The target is the homing endonuclease from Ahtivirus sagseatwo.

Target sequence: MRDRDHKAEYARLTPEQKAKKIARNKLPEVIERKARWSIERESIRKQRFANNFSQVIAFFEERDNHEGCIGCGTYERLELDHINKEDKEFDPRPRMECKTMTKRQWRELDKCQLLCYDCHREKTANQNRK

Starting binder sequence: QSSLATARRIAERVLGIKDPKVRRRFKNLIEFALTSNLKEKVLKNFNRHIKRDLGELLPSIEAFDLFLPIARELAREAAQ

Structure prediction before any mutation:
Amino acid sequence: MRDRDHKAEYARLTPEQKAKKIARNKLPEVIERKARWSIERESIRKQRFANNFSQVIAFFEERDNHEGCIGCGTYERLELDHINKEDKEFDPRPRMECKTMTKRQWRELDKCQLLCYDCHREKTANQNRK
Amino acid sequence: QSSLATARRIAERVLGIKDPKVRRRFKNLIEFALTSNLKEKVLKNFNRHIKRDLGELLPSIEAFDLFLPIARELAREAAQ
């Protein structure tokens, strides 16, 4: 399915052929197969994120000689925090579902530090009070 | 040694670190700690870093609370 251009194939079909294909797609067996493919794709995205985030942790360990959250050192609920919000070009987290991290992604990550949810919330609160 | 003397000695050692990446980390650690309500967790983590990098330990929250303003003042003086 990924290697096919279904839009082009579908556009060439007659109204009757389109109606038949729609009916086939409503079959319980076809619906179940598509659901399994969706689960598999989600699993692949999660695996890629996990692998890439592991590399991100190693990147910060090498850069700054630290473990986990810069505030408290936990590895739980780690977030990426831009040290200076003025330097932010994009949010690097959604792009970490990729197969291979790009040089542009690593340059953006170099502007960040690891903070857990609690420490990240504290930093944001302190910035708003100033 | 008193808590104040310990805090001042460690602050001077931390601000004497020459590696820019290690200084950046300690700057961020100190800035976060100055306003944090999570002092126990923050001190525990801070002590891991100074023990590893300097062989030092702040023994209490009291010593840490004395350390933070001293380190801030020393950093301000170095910038002038």

All structures and binding effects here are computed rather than measured, and may be mistaken.

## Variant 1: Asn37→Ile

Asn37→Ile, in a loop of the binder, is expected to reduce affinity. Neither the starting design nor this variant can be placed reliably on the target, so no contact explains the cost of trading a polar amide for a branched hydrocarbon. The starting design remains the baseline.

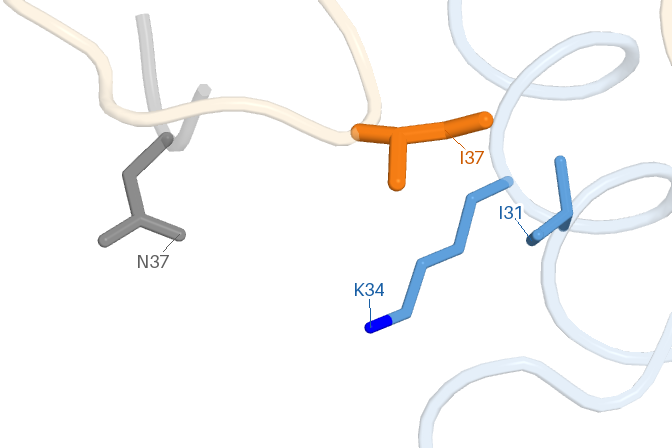
Asn37→Ile near target Ile31 and Lys34, with the old binder laid onto the new pose, the old side chain in gray, the new one in orange and target residues in blue. These views use one predicted model apiece and draw its polar contacts as dashes; the text goes by what most predictions agree on, which may be fewer bonds.

## Variant 2: Arg48→Ser

In the binder's third helix, Arg48→Ser leaves predicted affinity about the same. The docking is uncertain with or without the long, positively charged side chain, and the change is not kept.

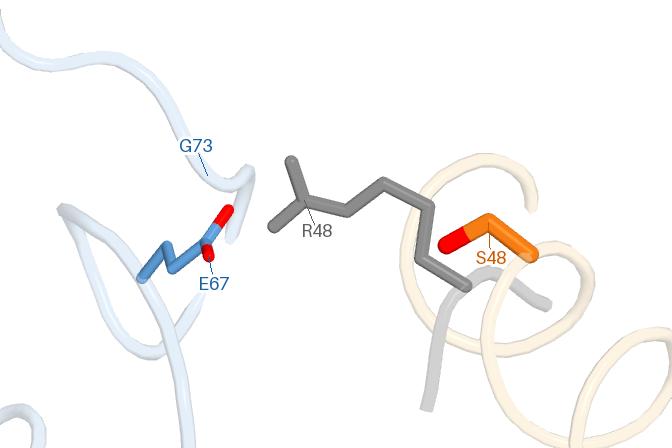
Arg48→Ser, with target Glu67 and Gly73.

## Variant 3: Phe32→Trp

With Phe32→Trp in its second helix, the design is less likely to bind, by the model. Tryptophan is still aromatic but needs more room. Without a dependable pose for either version, we cannot tell whether size is the trouble. Phe32 stays.

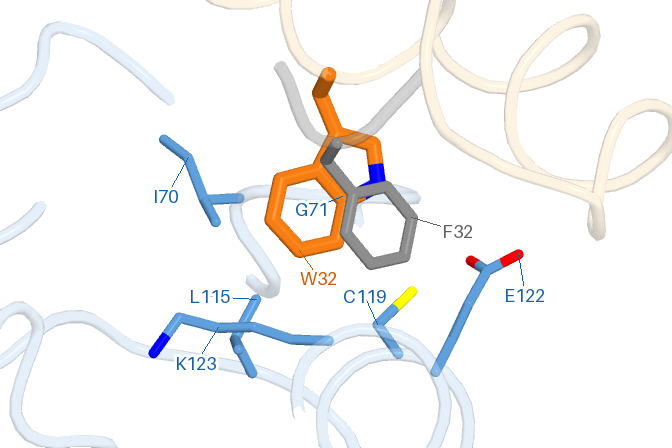
Phe32→Trp, with target residues including Ile70, Gly71, Leu115 and Cys119.

## Variant 4: Arg48→Asp

Arg48→Asp makes no appreciable difference to expected affinity. The binder still has no settled position, and neither removing nor reversing this charge matters much in the starting design, which remains the baseline.

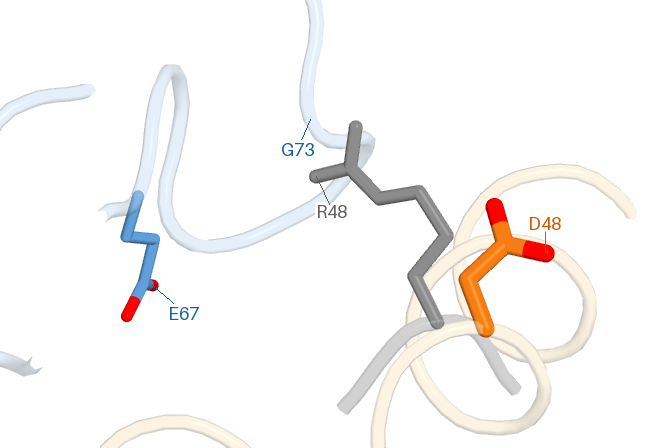
Arg48→Asp, with target Glu67 and Gly73.

## Variant 5: Asn28→Leu

Asn28→Leu, in the second helix, is expected to enhance affinity. A credible pose now emerges, with the leucine resting against target Asp64 and Ile70. Burying an asparagine is costly unless its amide finds hydrogen-bond partners, whereas leucine readily sheds water beside an isoleucine. It probably gives the helix a hydrophobic anchor, and this variant becomes the baseline.

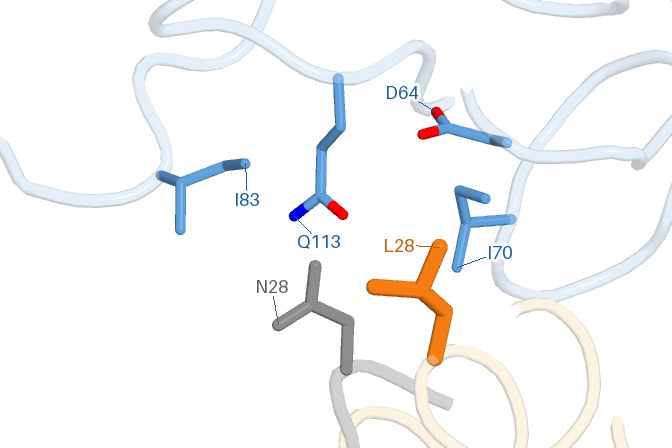
Asn28→Leu among target Asp64, Ile70, Ile83 and Gln113.

## Variant 6: Thr35→Gln

Near the end of the same helix, Thr35→Gln makes binding more likely, by the model. Both residues use their backbone to hydrogen-bond to target Asn126, but glutamine also lies against target Lys123. Its longer reach plausibly accounts for the gain, even though binder Leu29 loses contact with target His66. Gln35 joins Leu28 in the baseline.

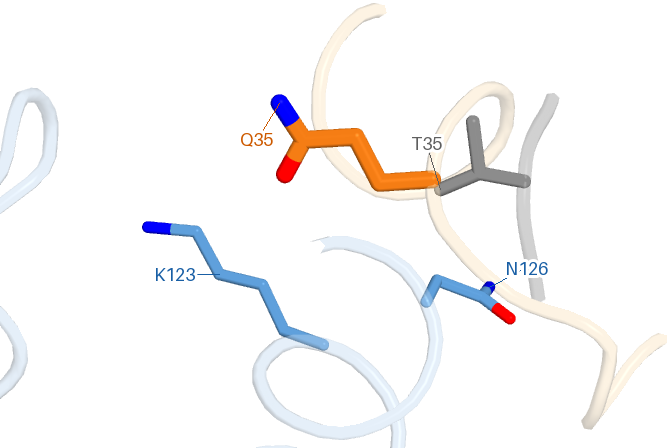
Thr35→Gln beside target Lys123 and Asn126.

## Variant 7: Asn45→Tyr

Asn45→Tyr, in the third helix, is expected to reduce affinity sharply. Asparagine fits against target Gly71 and Cys72 while hydrogen-bonding to His66. Tyrosine spreads along the target loop from Ile70 to Gly73 and bonds to the Glu67 backbone instead.

Elsewhere, binder Arg48 gains a salt bridge to target Glu67, and binder Asn37 settles against target Glu122. However, binder Arg25 loses a hydrogen bond to target Asn65 and its packing with His66, and binder His49 loses its bond to His66. The bulky ring seems to disrupt a polar network worth more than the added contacts. Asn45 is retained.

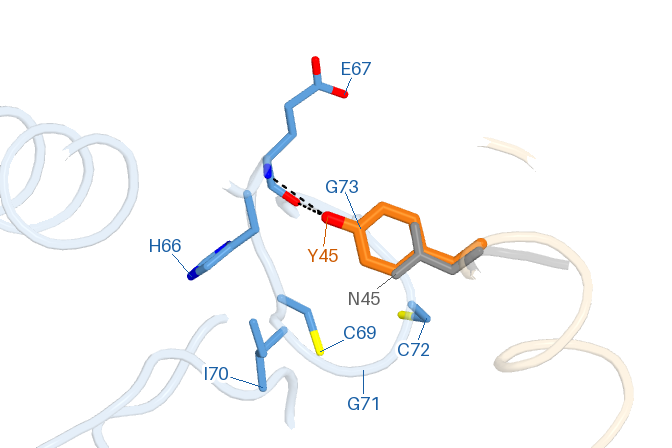
Asn45→Tyr, with target His66, Glu67 and Cys69 through Gly73.

## Variant 8: Lys21→Val

The model makes Lys21→Val, early in the second helix, less likely to bind. Lysine forms a salt bridge with target Glu62 and hydrogen-bonds to that residue's backbone. Valine keeps only the packing against target Asn65, and binder Arg25 also loses a hydrogen bond to Asn65. Losing the charge pair is the likeliest cause, and Lys21 stays.

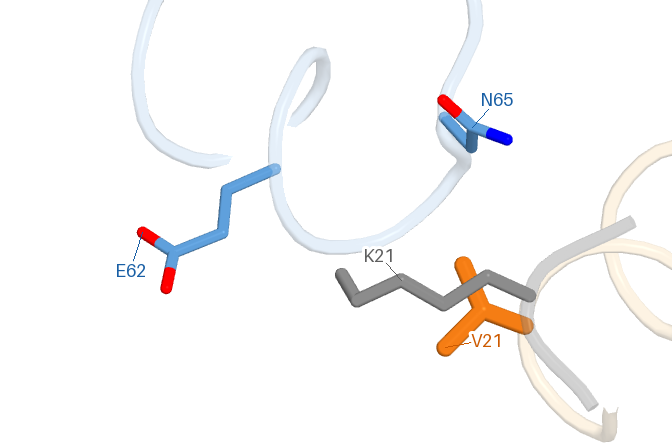
Lys21→Val, with target Glu62 and Asn65.

## Variant 9: Val22→Ile

One residue along, Val22→Ile leaves expected affinity essentially unchanged. Both side chains only graze target Asn65, so the extra carbon apparently finds little to do. The baseline keeps valine.

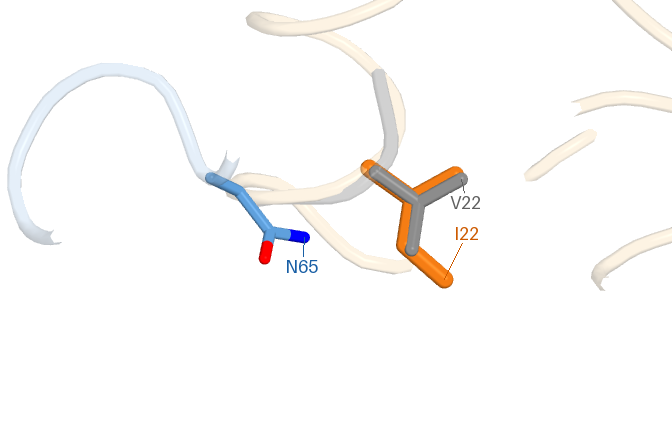
Val22→Ile near target Asn65.

## Variant 10: Lys27→Glu

A reduction in affinity is expected from Lys27→Glu, also in the second helix. Neither residue holds a lasting contact with the target. Binder Arg24 stops packing against target Arg63, while binder Leu29 and Leu38 pick up target His66 and Asp118, respectively. These shifts do not clearly explain the result, though reversing the charge may be unfavorable for a helix that binds near several acidic residues. The change is dropped.

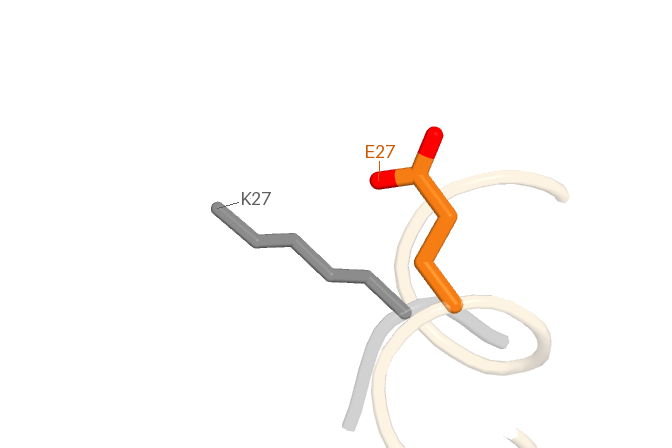
Lys27→Glu, with no target residue close enough to be drawn.

## Variant 11: Phe32→Leu

Phe32→Leu makes the design far less likely to bind, by the model. In the baseline, the phenyl ring sits against target Gly71, Leu115 and Cys119; with leucine, the binder no longer has a reliable placement. Hydrophobicity alone appears insufficient. Since tryptophan also fares worse in the starting design, the site probably prefers phenylalanine's particular size and flat shape. Phe32 is kept.

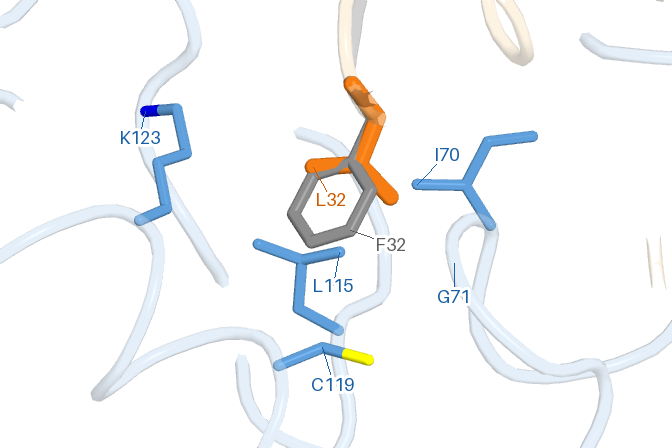
Phe32→Leu, with target Ile70, Gly71, Leu115, Cys119 and Lys123.

## Variant 12: Asn37→Ser

Back in the binder's loop, Asn37→Ser is expected to reduce affinity. Asparagine hydrogen-bonds to target Glu122 through both backbone and side chain, and also bonds to target Asn126. Serine preserves the Glu122 bonds but loses Asn126, perhaps because it is too short to span both. The baseline is unchanged.

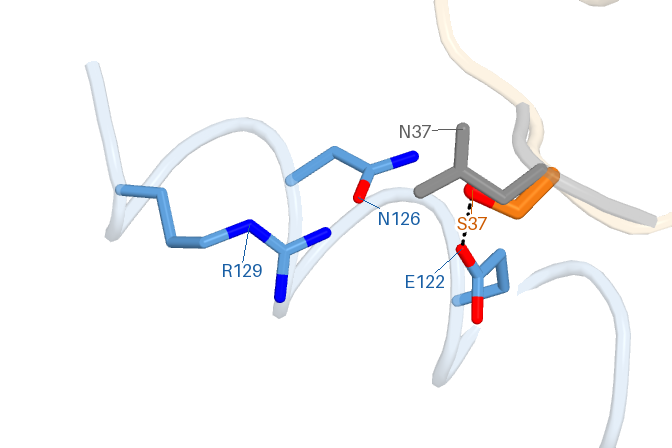
Asn37→Ser, with target Glu122, Asn126 and Arg129.

## Variant 13: Arg25→Gln

With Arg25→Gln in the second helix, the design is about as likely to bind as the baseline, by the model. Arginine hydrogen-bonds to the side chain and backbone of target Asn65 and lies against both Asn65 and His66. Glutamine keeps the side-chain bond and packing with Asn65 only.

Binder His49 also loses its bond to target His66, but binder Leu29 regains contact there, and binder Lys21 shifts its packing from target Asn65 to Glu62. Gains and losses may simply cancel. The change is not carried forward.

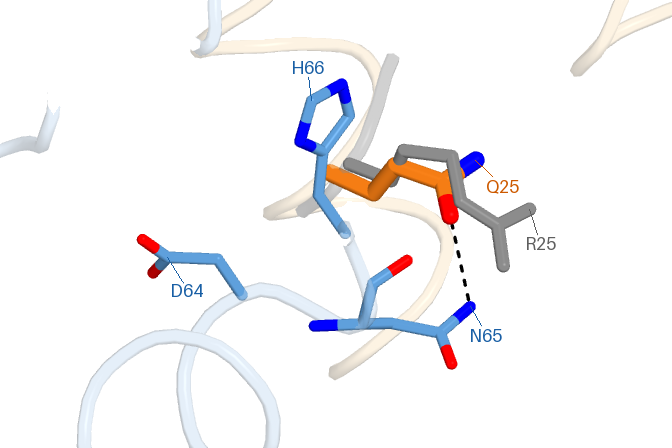
Arg25→Gln beside target Asp64, Asn65 and His66.

## Variant 14: Val42→Phe

Val42→Phe, in the third helix, is expected to reduce affinity. Valine just brushes target Gly71, and phenylalanine makes fuller contact with it. Meanwhile binder Phe32 loses target Cys119, and binder Asn37 gives up its hydrogen bonds to target Glu122 while gaining packing against Asn126. The larger ring may wedge the binder away from more valuable contacts on that target helix. Val42 stays.

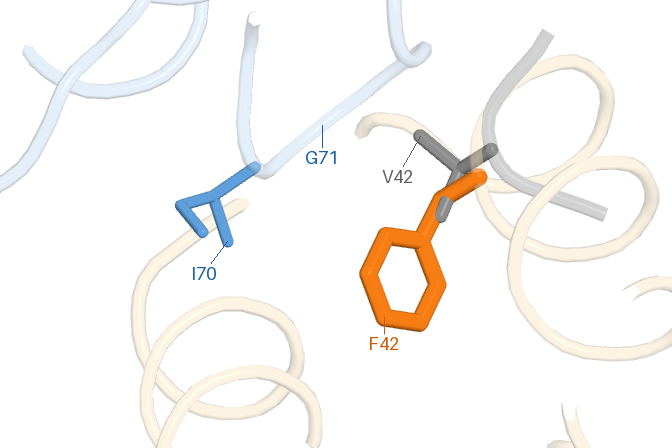
Val42→Phe, with target Ile70 and Gly71.

## Variant 15: Lys41→Leu

Binding is less likely with Lys41→Leu, by the model. From the third helix, lysine runs along target Cys72 and ends in a salt bridge with target Asp118. Leucine cannot pair with the acid and only skims Gly71 and Cys72, so it appears to sacrifice both charge and packing. The change is discarded.

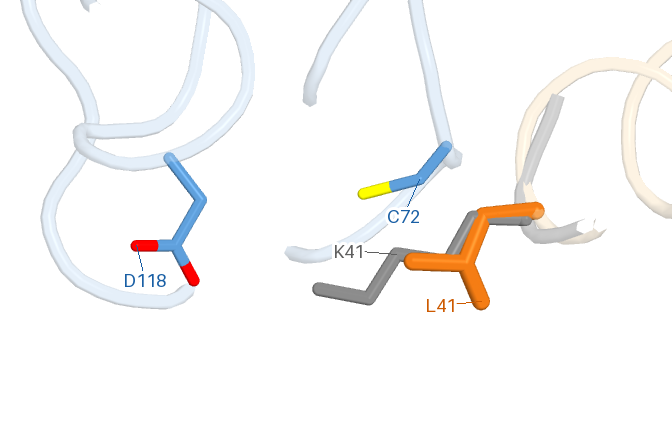
Lys41→Leu, with target Cys72 and Asp118.

## Variant 16: Lys41→His

Lys41→His is also expected to reduce affinity. Histidine is polar, but shorter than lysine and mostly uncharged at neutral pH. Like leucine, it loses the bridge to target Asp118 and makes only glancing contact with Gly71 and Cys72. Together, the two variants suggest a need for positive charge on a long side chain, and Lys41 remains.

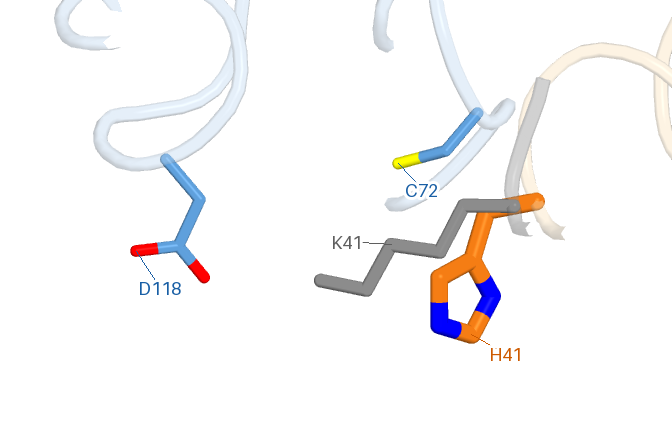
Lys41→His, with target Cys72 and Asp118.

## Variant 17: Arg25→Lys

Arg25→Lys is expected to enhance affinity. Lysine keeps the hydrogen bond to the backbone of target Asn65 and the packing against His66, while giving up arginine's other Asn65 contacts. Around it, binder Leu28 reaches target Ile83, binder Leu29 returns to target His66, and binder Arg48 forms a salt bridge with target Glu67.

The slimmer side chain may let the interface close more snugly while preserving the charge and contacts that glutamine loses. The change is carried forward.

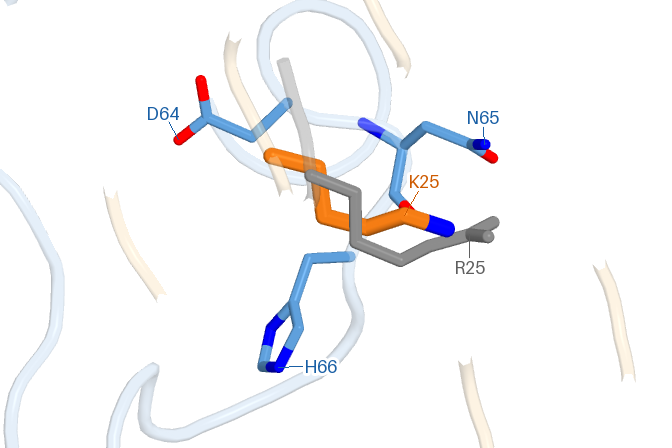
Arg25→Lys beside target Asp64, Asn65 and His66.

## What the predictions favor

The best design carries Arg25→Lys + Asn28→Leu + Thr35→Gln. By the model, it is far more likely to bind than the starting design, and its interface is confidently placed.

Final binder sequence: QSSLATARRIAERVLGIKDPKVRRKFKLLIEFALQSNLKEKVLKNFNRHIKRDLGELLPSIEAFDLFLPIARELAREAAQ

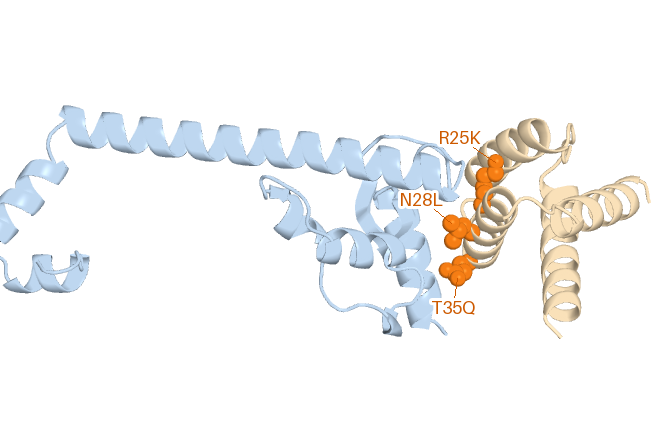
The whole final complex, with the target in pale blue, the binder in pale orange and side chains that differ from the start as orange spheres.

The predictions favor a hydrophobic center on the binder's second helix: leucine at 28 against target Ile70 and Ile83, and phenylalanine at 32 against target Gly71, Leu115 and Cys119. At that helix's end, glutamine at 35 adds contact with target Lys123.

Around this center, they favor long, positive side chains, with binder Lys21 pairing with target Glu62, Lys41 with target Asp118, and Lys25 reaching the backbone of target Asn65. Compact amides suit binder positions 37 and 45, which hydrogen-bond to target Glu122 and His66, respectively. Binder Arg24 bridges to target Asp64, and Arg48 and Arg52 to target Glu67, while binder Leu29, Leu38 and His49 add packing, although no variant isolates the value of these contacts.

The predictions argue against bulky rings at binder positions 42 and 45, removing the positive charge at 21 or 41, reversing it at 27, and exchanging Asn37 for isoleucine or serine. At 32, they favor keeping phenylalanine over either the smaller leucine or the larger tryptophan.